Shaping an antibody against the ribosome-associated translation inhibitor RaiA

The target, RaiA from a Marinimicrobia bacterium: MNINFTARHFRAPDDLRDYAKDAVVRFEKHFDRIDQCEIVMLHENSVFMTEINLHIPQHDLYAKSSSPNGFKSIQGCIDKISSQIVKIVDQWKKHR

The starting antibody Fv: VH: EVQLQQSGAELVKPGASVKLSCTASGFTSANNFVHWVKQRPEKGLEWIGRINLNTGKAKYDPKFQDKATITADTSSNTAYLQLSSLTSEDTAVYYCAGLHDFYIGYWGQGTTLTVSS VL: DIQMTQSPASLSASVGETVTITCRASGNVYNNLAWYQQKQGKSPQLLVYNANLRFDGVPSRFSGSGSGTQYSLKINSLQPEDFGSYYCQHSSESSRTFGGGTKLEIK

Co-folded model of the target and the binder:
């Protein structure tokens, strides 16, 4: 999986970047292959906004989340994508 | 909130190794890093490194790469700092710490290490 | 690697005075800067993060300012409990460098 992390209007420390990458890597347990993941963080007016695009075969999953805490803005996106994954996995169980 | 409890003081001989512990509580699922900081009275605060308690992945300041080993036990939310080949330069107080946002914000009480011949 | 130069190294002031402590970074730290207070025999405590945000429970007499390579901590109307050591720290690189510290003594 190719992971691209972009920070705008701030310099992301290694802890924040590593947290995001490690969180996204855990999605691989649900799929044979993840093609690409794009993580964009913006910091304005003391608020972080994170967007995550996860590209897997036949699906593009997207989430956006904001928080004054950079880690929580990432986690908000992770939670939303995890919910979308549950729906995809449940659909596969119904067709099997 | 976040609390960090450190192991007790250590008195050790030069050339030995020591393993210090730090048990964390009150961490959220979004932020499970433990940082280690060294303090000698005349040298101020020095960042040693940190570990992600969820993944066990550690990173170090280059100055400590060959001195320190940071590990974790995720089942007990405990981080460890191992210091090898001890010298008098390793005599210090060692703090573990948790983050507020990207910043060290919650400190343990410190562990005094004395290396004495 | 970014180096932090903190000044002054020591400072004496009276209760009620206003003091300013400065940190200069060898490169831009993009407001990824914190200030810590350490009282004798105690762990450090976070005062200010993101250059100018006060941590919970920190009195309003503490204020941080600056940008780029120059940052300051201002303490208005010093109280007896404010004596101790003060440190800045950047978190804009993979390593986290502290300033050399300022020892504040109350007359």
């Amino acid at each position: 999986m190719n992971i691209n992390f972009t920070a705008r209007h701030f310099r992301a420390p290694d802890d924040l970047r590593d947290y995001a990458k490690d969180a996204v890597v855990r999605f691989e347990k649900h799929f044979d292959r993840i093609d690409q993941c794009e993580i964009v963080m913006l910091h304005e007016n003391s608020v972080f906004m994170t967007e995550i695009n996860l590209h897997i075969p036949q699906h593009d999953l997207y989430a956006k989340s904001s928080s004054p805490n950079g880690f929580k803005s990432i986690q908000g996106c992770i939670d939303k994508i995890s919910s979308q994954i549950v729906k995809i996995v449940d659909q596969w169980k119904k067709h099997r | 909130e976040v609390q960090l409890q450190q192991s007790g003081a250590e008195l050790v001989k030069p050339g030995a190794s020591v393993k210090l512990s730090c048990t964390a509580s009150g961490f959220t699922s979004a932020n499970n890093f433990v940082h280690w900081v060294k303090q000698r009275p005349e040298k101020g605060l020095e960042w040693i490194g940190r570990i992600n308690l969820n993944t066990g992945k550690a990173k170090y300041d280059p100055k400590f790469q060959d001195k320190a080993t940071i590990t974790a036990d995720t089942s007990s939310n405990t981080a460890y700092l191992q210091l090898s080949s001890l010298t008098s330069e390793d005599t210090a107080v060692y703090y573990c710490a948790g983050l507020h946002d990207f910043y060290i914000g919650y400190w343990g009480q410190g562990t005094t290490l004395t290396v004495s011949s | 690697d970014i180096q932090m130069t903190q000044s002054p190294a020591s400072l004496s002031a009276s209760v009620g005075e206003t003091v300013t402590i400065t940190c200069r970074a060898s490169g831009n730290v993009y407001n990824n800067l914190a200030w810590y207070q350490q009282k004798q025999g105690k762990s450090p405590q976070l005062l200010v993060y993101n250059a100018n945000l006060r941590f919970d429970g920190v009195p309003s007499r503490f204020s941080g300012s600056g940008s780029g390579t120059q940052y300051s901590l201002k303490i208005n109307s010093l109280q007896p409990e404010d004596f101790g050591s003060y440190y800045c720290q950047h978190s804009s690189e993979s390593s986290r460098t502290f300033g050399g510290g300022t020892k504040l003594e109350i007359k």

HC and LC mark the antibody's heavy and light chains, each numbered sequentially; residues without either tag belong to the target. The site spans a loop carrying R11 and P13, an acidic helix bearing D14, D15, D18 and D22, and a nonpolar area around F48 and F71. All structures and outcomes here are computed, with nothing measured at the bench. Each variant is built on and compared with the template, the best design so far.

1. HC N52 grazes D22, and HC F102 rests against P13 and F48. Is it true that HC N52G + HC F102I and the template are predicted to bind about equally? No, the variant is predicted to bind far worse. It has no reliable placement on the target, and we cannot tell from this pair which substitution is responsible.

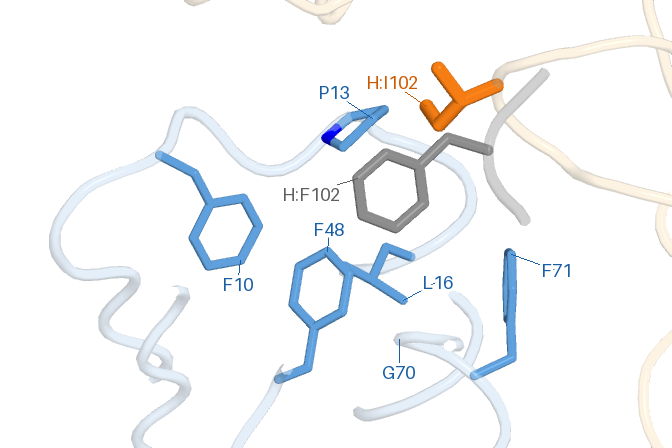
HC F102I, overlaid on the template's pose near P13, F48 and F71, with the old side chain gray, the new one orange and target residues blue. In every panel, a dashed line is a polar contact in that particular model; the text counts only contacts that most of the models share.

2. Say we make HC D101A + HC F102V + LC E93I, replacing a hydrogen bond donor or acceptor at the G70 backbone, the ring against P13 and F48, and a salt bridge to R11. Gain, loss or no change in predicted binding? A large loss, with no dependable pose. Giving up two polar contacts and shrinking a nonpolar one is probably too much at once.

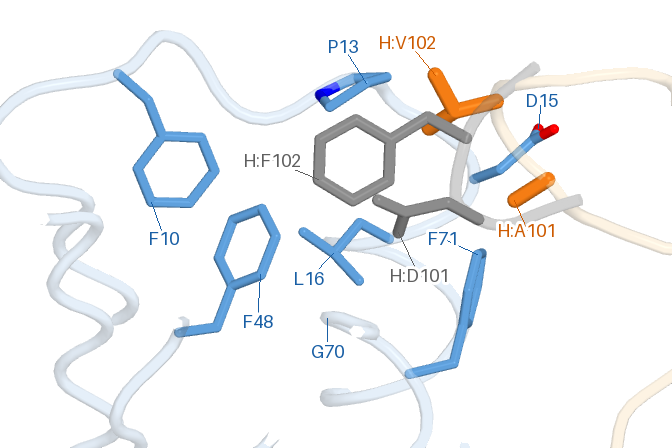
HC F102V + HC D101A, overlaid on the template's pose near P13, F48 and G70.

3. HC R50 forms salt bridges with D15 and D18, while LC Y30 lies along R11 and hydrogen-bonds to it. Does HC R50K + LC Y30S strengthen the predicted hold? No, it stays roughly where it was. HC K50 pairs with D14, D15 and D18, and LC S30 still touches R11, without the hydrogen bond. Keeping a positive charge beside the acidic helix probably helps, while smaller gains and losses elsewhere may cancel.

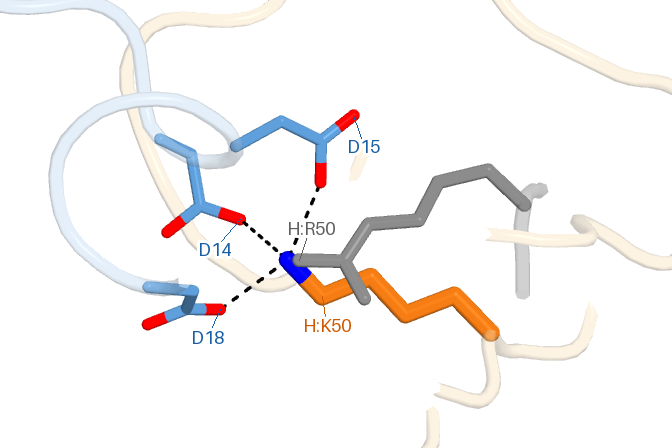
HC R50K beside D14, D15 and D18.

4. LC N32 hydrogen-bonds to the R11 backbone, and LC R96 forms a salt bridge with D15. Is LC N32S + LC R96H likely to hurt the interaction? Yes, the predicted loss is large. LC S32 keeps the backbone bond, but LC H96, shorter and mostly uncharged, makes no lasting contact. The missing salt bridge is the likelier cause, though the substitutions are not separated.

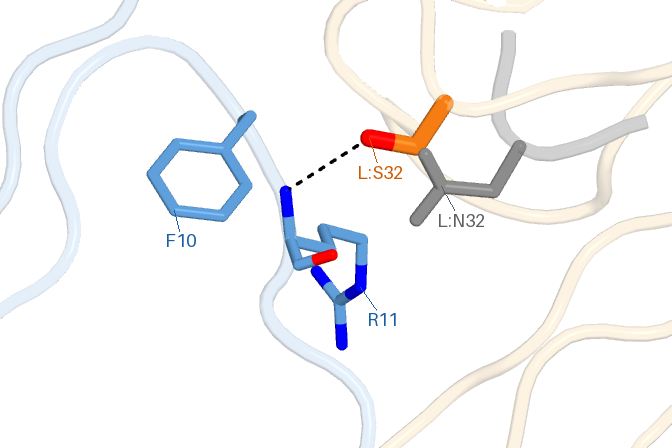
LC N32S beside F10 and R11.

5. Now take HC F102I alone, replacing the ring that meets P13 and F48. True or false: predicted binding is about equal to the template's? False; it is far worse, and no convincing complex emerges. In this template the substitution is enough to do the damage, perhaps because a smaller, branched side chain fits these surroundings less well.

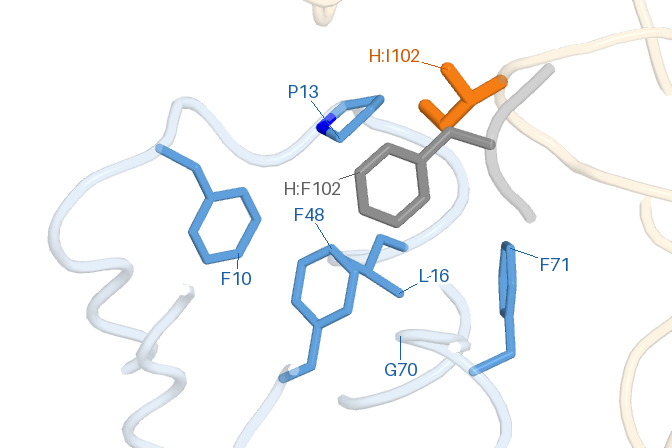
HC F102I, overlaid on the template's pose near P13, L16 and F48.

6. HC N31 brushes F71, HC F33 contacts D15, Y19 and F71, and LC N32 bonds to the R11 backbone. What happens to predicted binding if we build HC N31S + HC F33L + LC N32Q? No real change. HC L33 retains only D15, but HC S31 settles against F71, and LC Q32 keeps the backbone bond while leaning on F10 and R11. These additions may offset the lost ring.

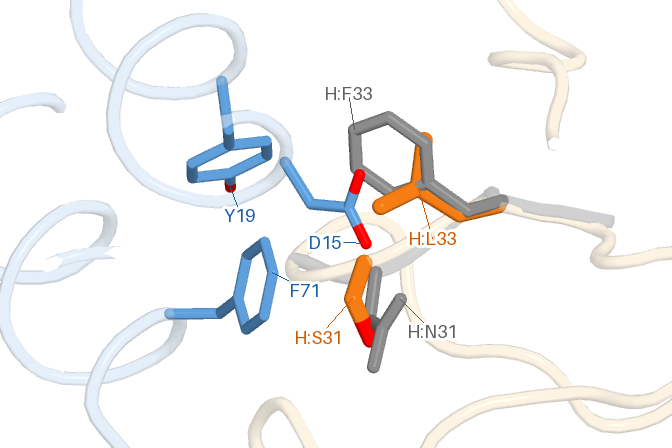
HC F33L + HC N31S beside D15, Y19 and F71.

7. HC F33 covers D15, Y19 and F71, HC H35 hydrogen-bonds to D15, and HC D101 to the G70 backbone. Does HC F33V + HC H35F + HC D101N tighten the modelled grip? No, it becomes much weaker, and the pose is uncertain. Valine has little reach and phenylalanine cannot replace the bond to D15, but no single substitution can be blamed here.

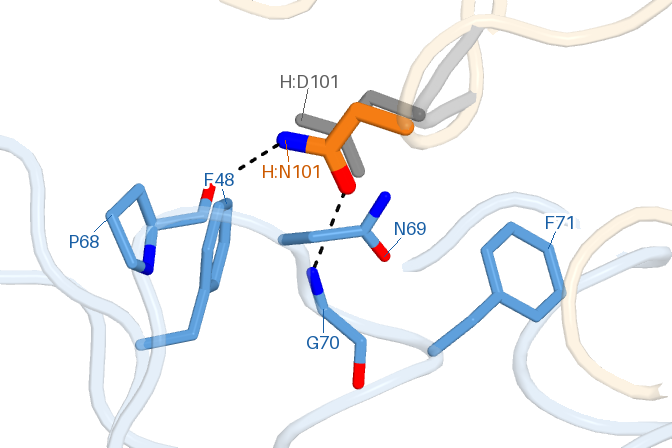
HC D101N near P68, N69 and G70.

8. HC N31 and LC L53 lie at the fringes of F71 and S46 respectively, and HC D101 bonds to the G70 backbone. Would you expect HC N31T + HC D101M + LC L53F to hurt? It does, badly, in the prediction, leaving no trustworthy pose. Methionine is a poor partner for backbone polar groups, which is one possible explanation among the three changes.

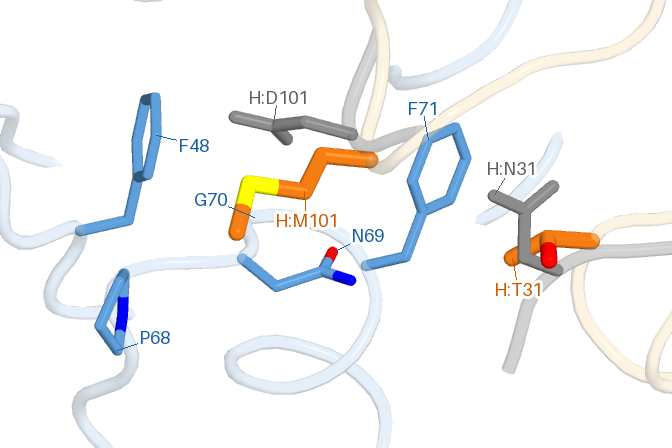
HC D101M + HC N31T near G70 and F71.

9. HC N54 has no regular partner on the target, and HC D101 has its bond to G70. Is it true that HC N54R + HC D101N is predicted to bind about as well as the template? No, it is predicted to bind better, and it becomes the template. HC N101 bonds to the backbones of both P68 and G70 and touches N69, plausibly because an amide can donate hydrogen bonds as well as accept them. HC R54 sits near the like-charged R26, hardly an obvious benefit, but the credit belongs to the pair.

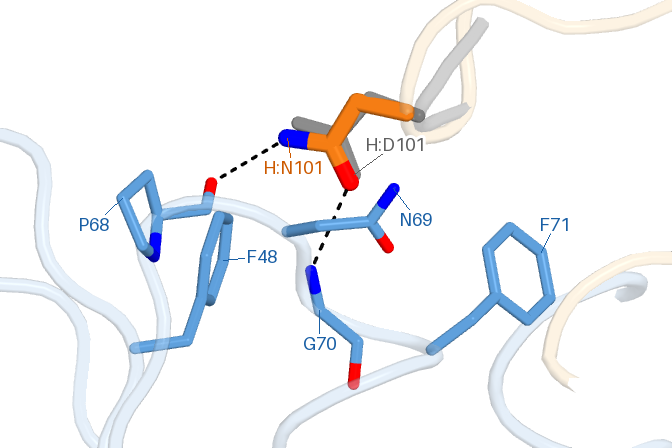
HC D101N beside P68, N69 and G70.

10. Suppose we introduce HC L99I, where the leucine leans on F71. Does predicted binding rise, fall or hold? It holds, and the template stays. Isoleucine also meets F71, although a backbone bond between LC E93 and D14 disappears. Either of these similarly sized nonpolar side chains seems to serve.

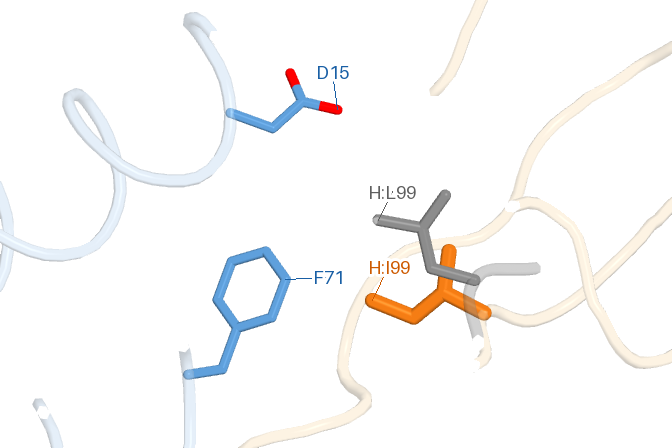
HC L99I near D15 and F71.

11. HC F33 spans D15, Y19 and F71. Does HC F33V by itself strengthen predicted binding? No, it weakens it greatly, and the antibody finds no assured position. Valine is probably too short to bridge the acidic helix and F71.

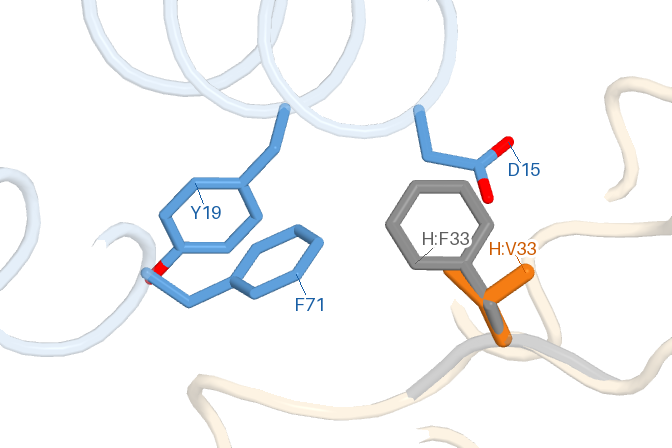
HC F33V near D15, Y19 and F71.

12. LC L53 only skims S46. Is LC L53G likely to do harm? No, the predicted interaction stays about the same. Glycine makes no consistent contact, while HC K59 picks up D14 and LC E93 picks up R17. The leucine apparently contributes little.

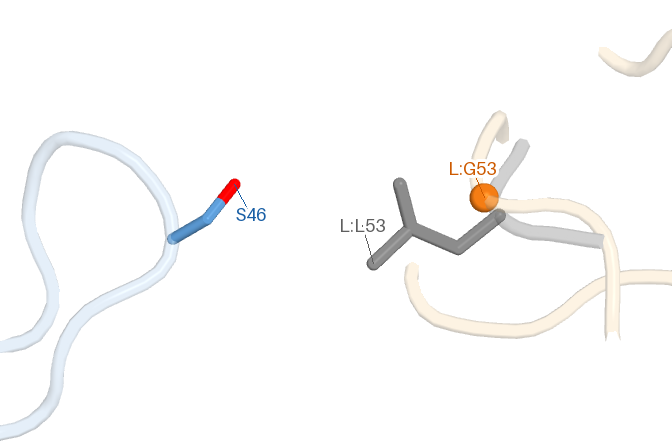
LC L53G near S46.

13. Consider HC F33R, again replacing the ring against D15, Y19 and F71. True or false: variant and template are predicted to bind about equally? False; the variant is far worse, with no credible pose. The nearby aspartates might seem to invite arginine, but this position appears to need a nonpolar surface more than a charge.

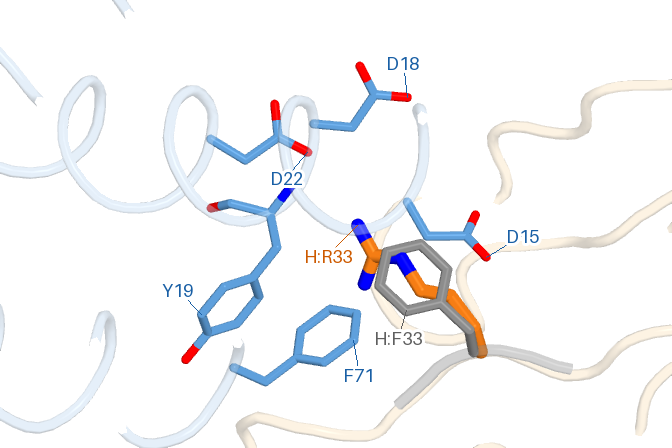
HC F33R near D15, D18, Y19, D22 and F71.

14. Say we make LC Y30L, where the tyrosine touches and hydrogen-bonds to R11. Gain, loss or no change in predicted binding? A gain, and this is the new template. LC L30 lies against H9, F10 and R11. Elsewhere HC F33 adds D18, HC K59 touches D14 and LC H90 meets R11, while HC R50 loses its salt bridge to D15. Broader contact along the loop may outweigh the lost polar bonds.

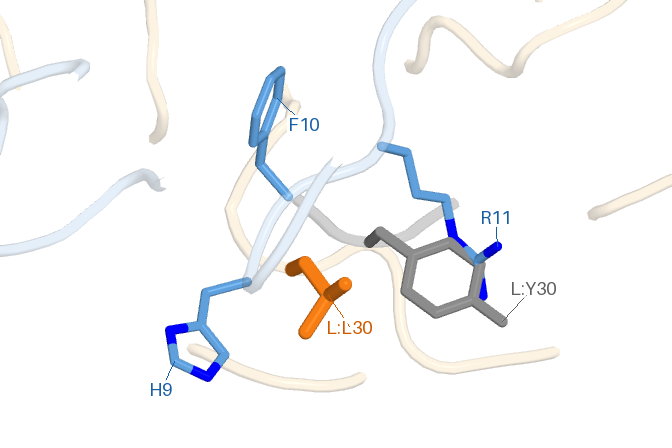
LC Y30L beside H9, F10 and R11.

15. HC F33 now touches D15, D18, Y19 and F71, and the LC N28 backbone bonds to R11. Does HC F33L + LC N28S improve the predicted hold? No, it is much weaker, with no firm pose. Since serine keeps the backbone, suspicion falls on the leucine. It was tolerated in variant 6, but with different accompanying substitutions that may have compensated.

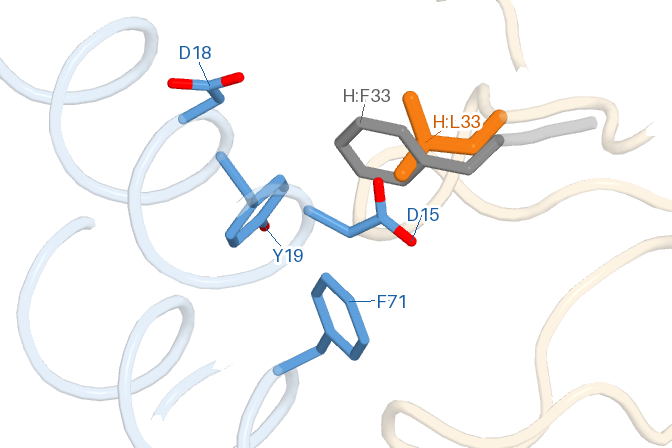
HC F33L near D15, D18, Y19 and F71.

16. HC F102 now contacts F10, P13, L16, F48 and F71, LC L30 lies along H9 to R11, and LC N32 bonds to the R11 backbone. Would HC F102I + LC L30Y + LC N32Q be expected to hurt? No, it is predicted to help, and it becomes the template. HC I102 touches P13, L16 and F48, the restored LC Y30 keeps all three loop contacts, and LC Q32 adds F10 to its backbone bond. LC N50 also gains a hydrogen bond to S46. Glutamine may cover the part of F10 that the ring vacates, but the contacts do not settle why isoleucine is acceptable here after its cost in variant 5.

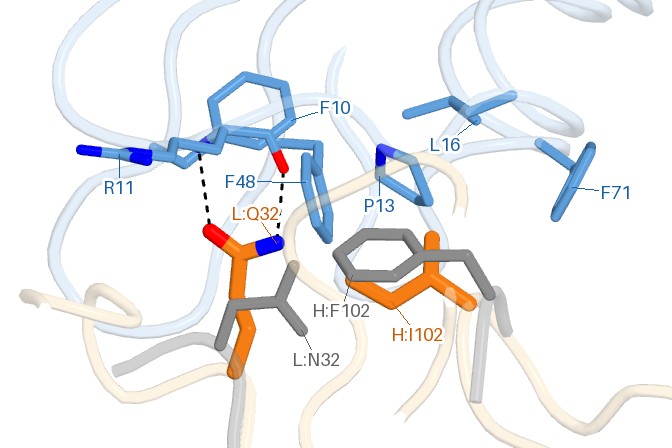
HC F102I + LC N32Q beside F10, R11, P13, L16 and F48.

The best design overall is variant 16, which carries HC N54R + HC D101N + HC F102I + LC N32Q. It is predicted to bind far better than the starting antibody, with a confidently modelled interface.

Its sequence: VH: EVQLQQSGAELVKPGASVKLSCTASGFTSANNFVHWVKQRPEKGLEWIGRINLRTGKAKYDPKFQDKATITADTSSNTAYLQLSSLTSEDTAVYYCAGLHNIYIGYWGQGTTLTVSS VL: DIQMTQSPASLSASVGETVTITCRASGNVYNQLAWYQQKQGKSPQLLVYNANLRFDGVPSRFSGSGSGTQYSLKINSLQPEDFGSYYCQHSSESSRTFGGGTKLEIK

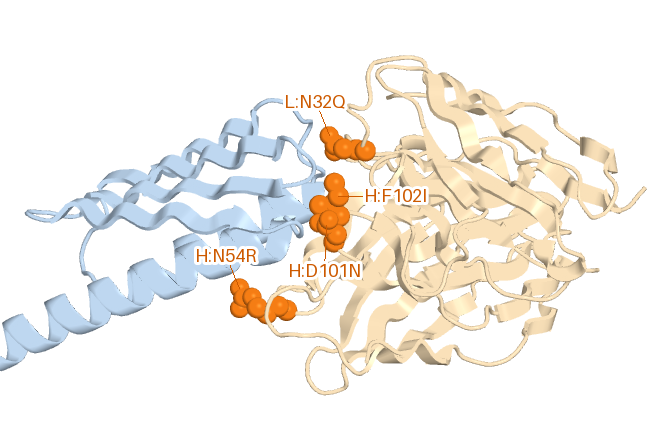
The whole final complex, with the target pale blue, the antibody pale orange and side chains that differ from the start as orange spheres.

So what does this target want? Along the acidic helix, the predictions favor positive charges: LC R96 against D15, and arginine or lysine at HC 50. HC H35 adds a hydrogen bond to D15, and in the final model HC R54 pairs with D22 despite the neighboring R26. They favor phenylalanine at HC 33, spanning the helix and F71, leucine or isoleucine at HC 99, and an amide at HC 101 facing the P68 and G70 backbones.

P13, L16 and F48 call for a sizable nonpolar residue at HC 102, with isoleucine favored only in the final combination. The H9 to R11 loop suits leucine or tyrosine at LC 30, a backbone hydrogen bond from LC 32, and the negative charge of LC E93 beside R11.

The predictions argue against valine or arginine at HC 33. Less certainly, because these changes never came alone, they argue against removing the charge at LC 96 or placing a nonpolar side chain at HC 101.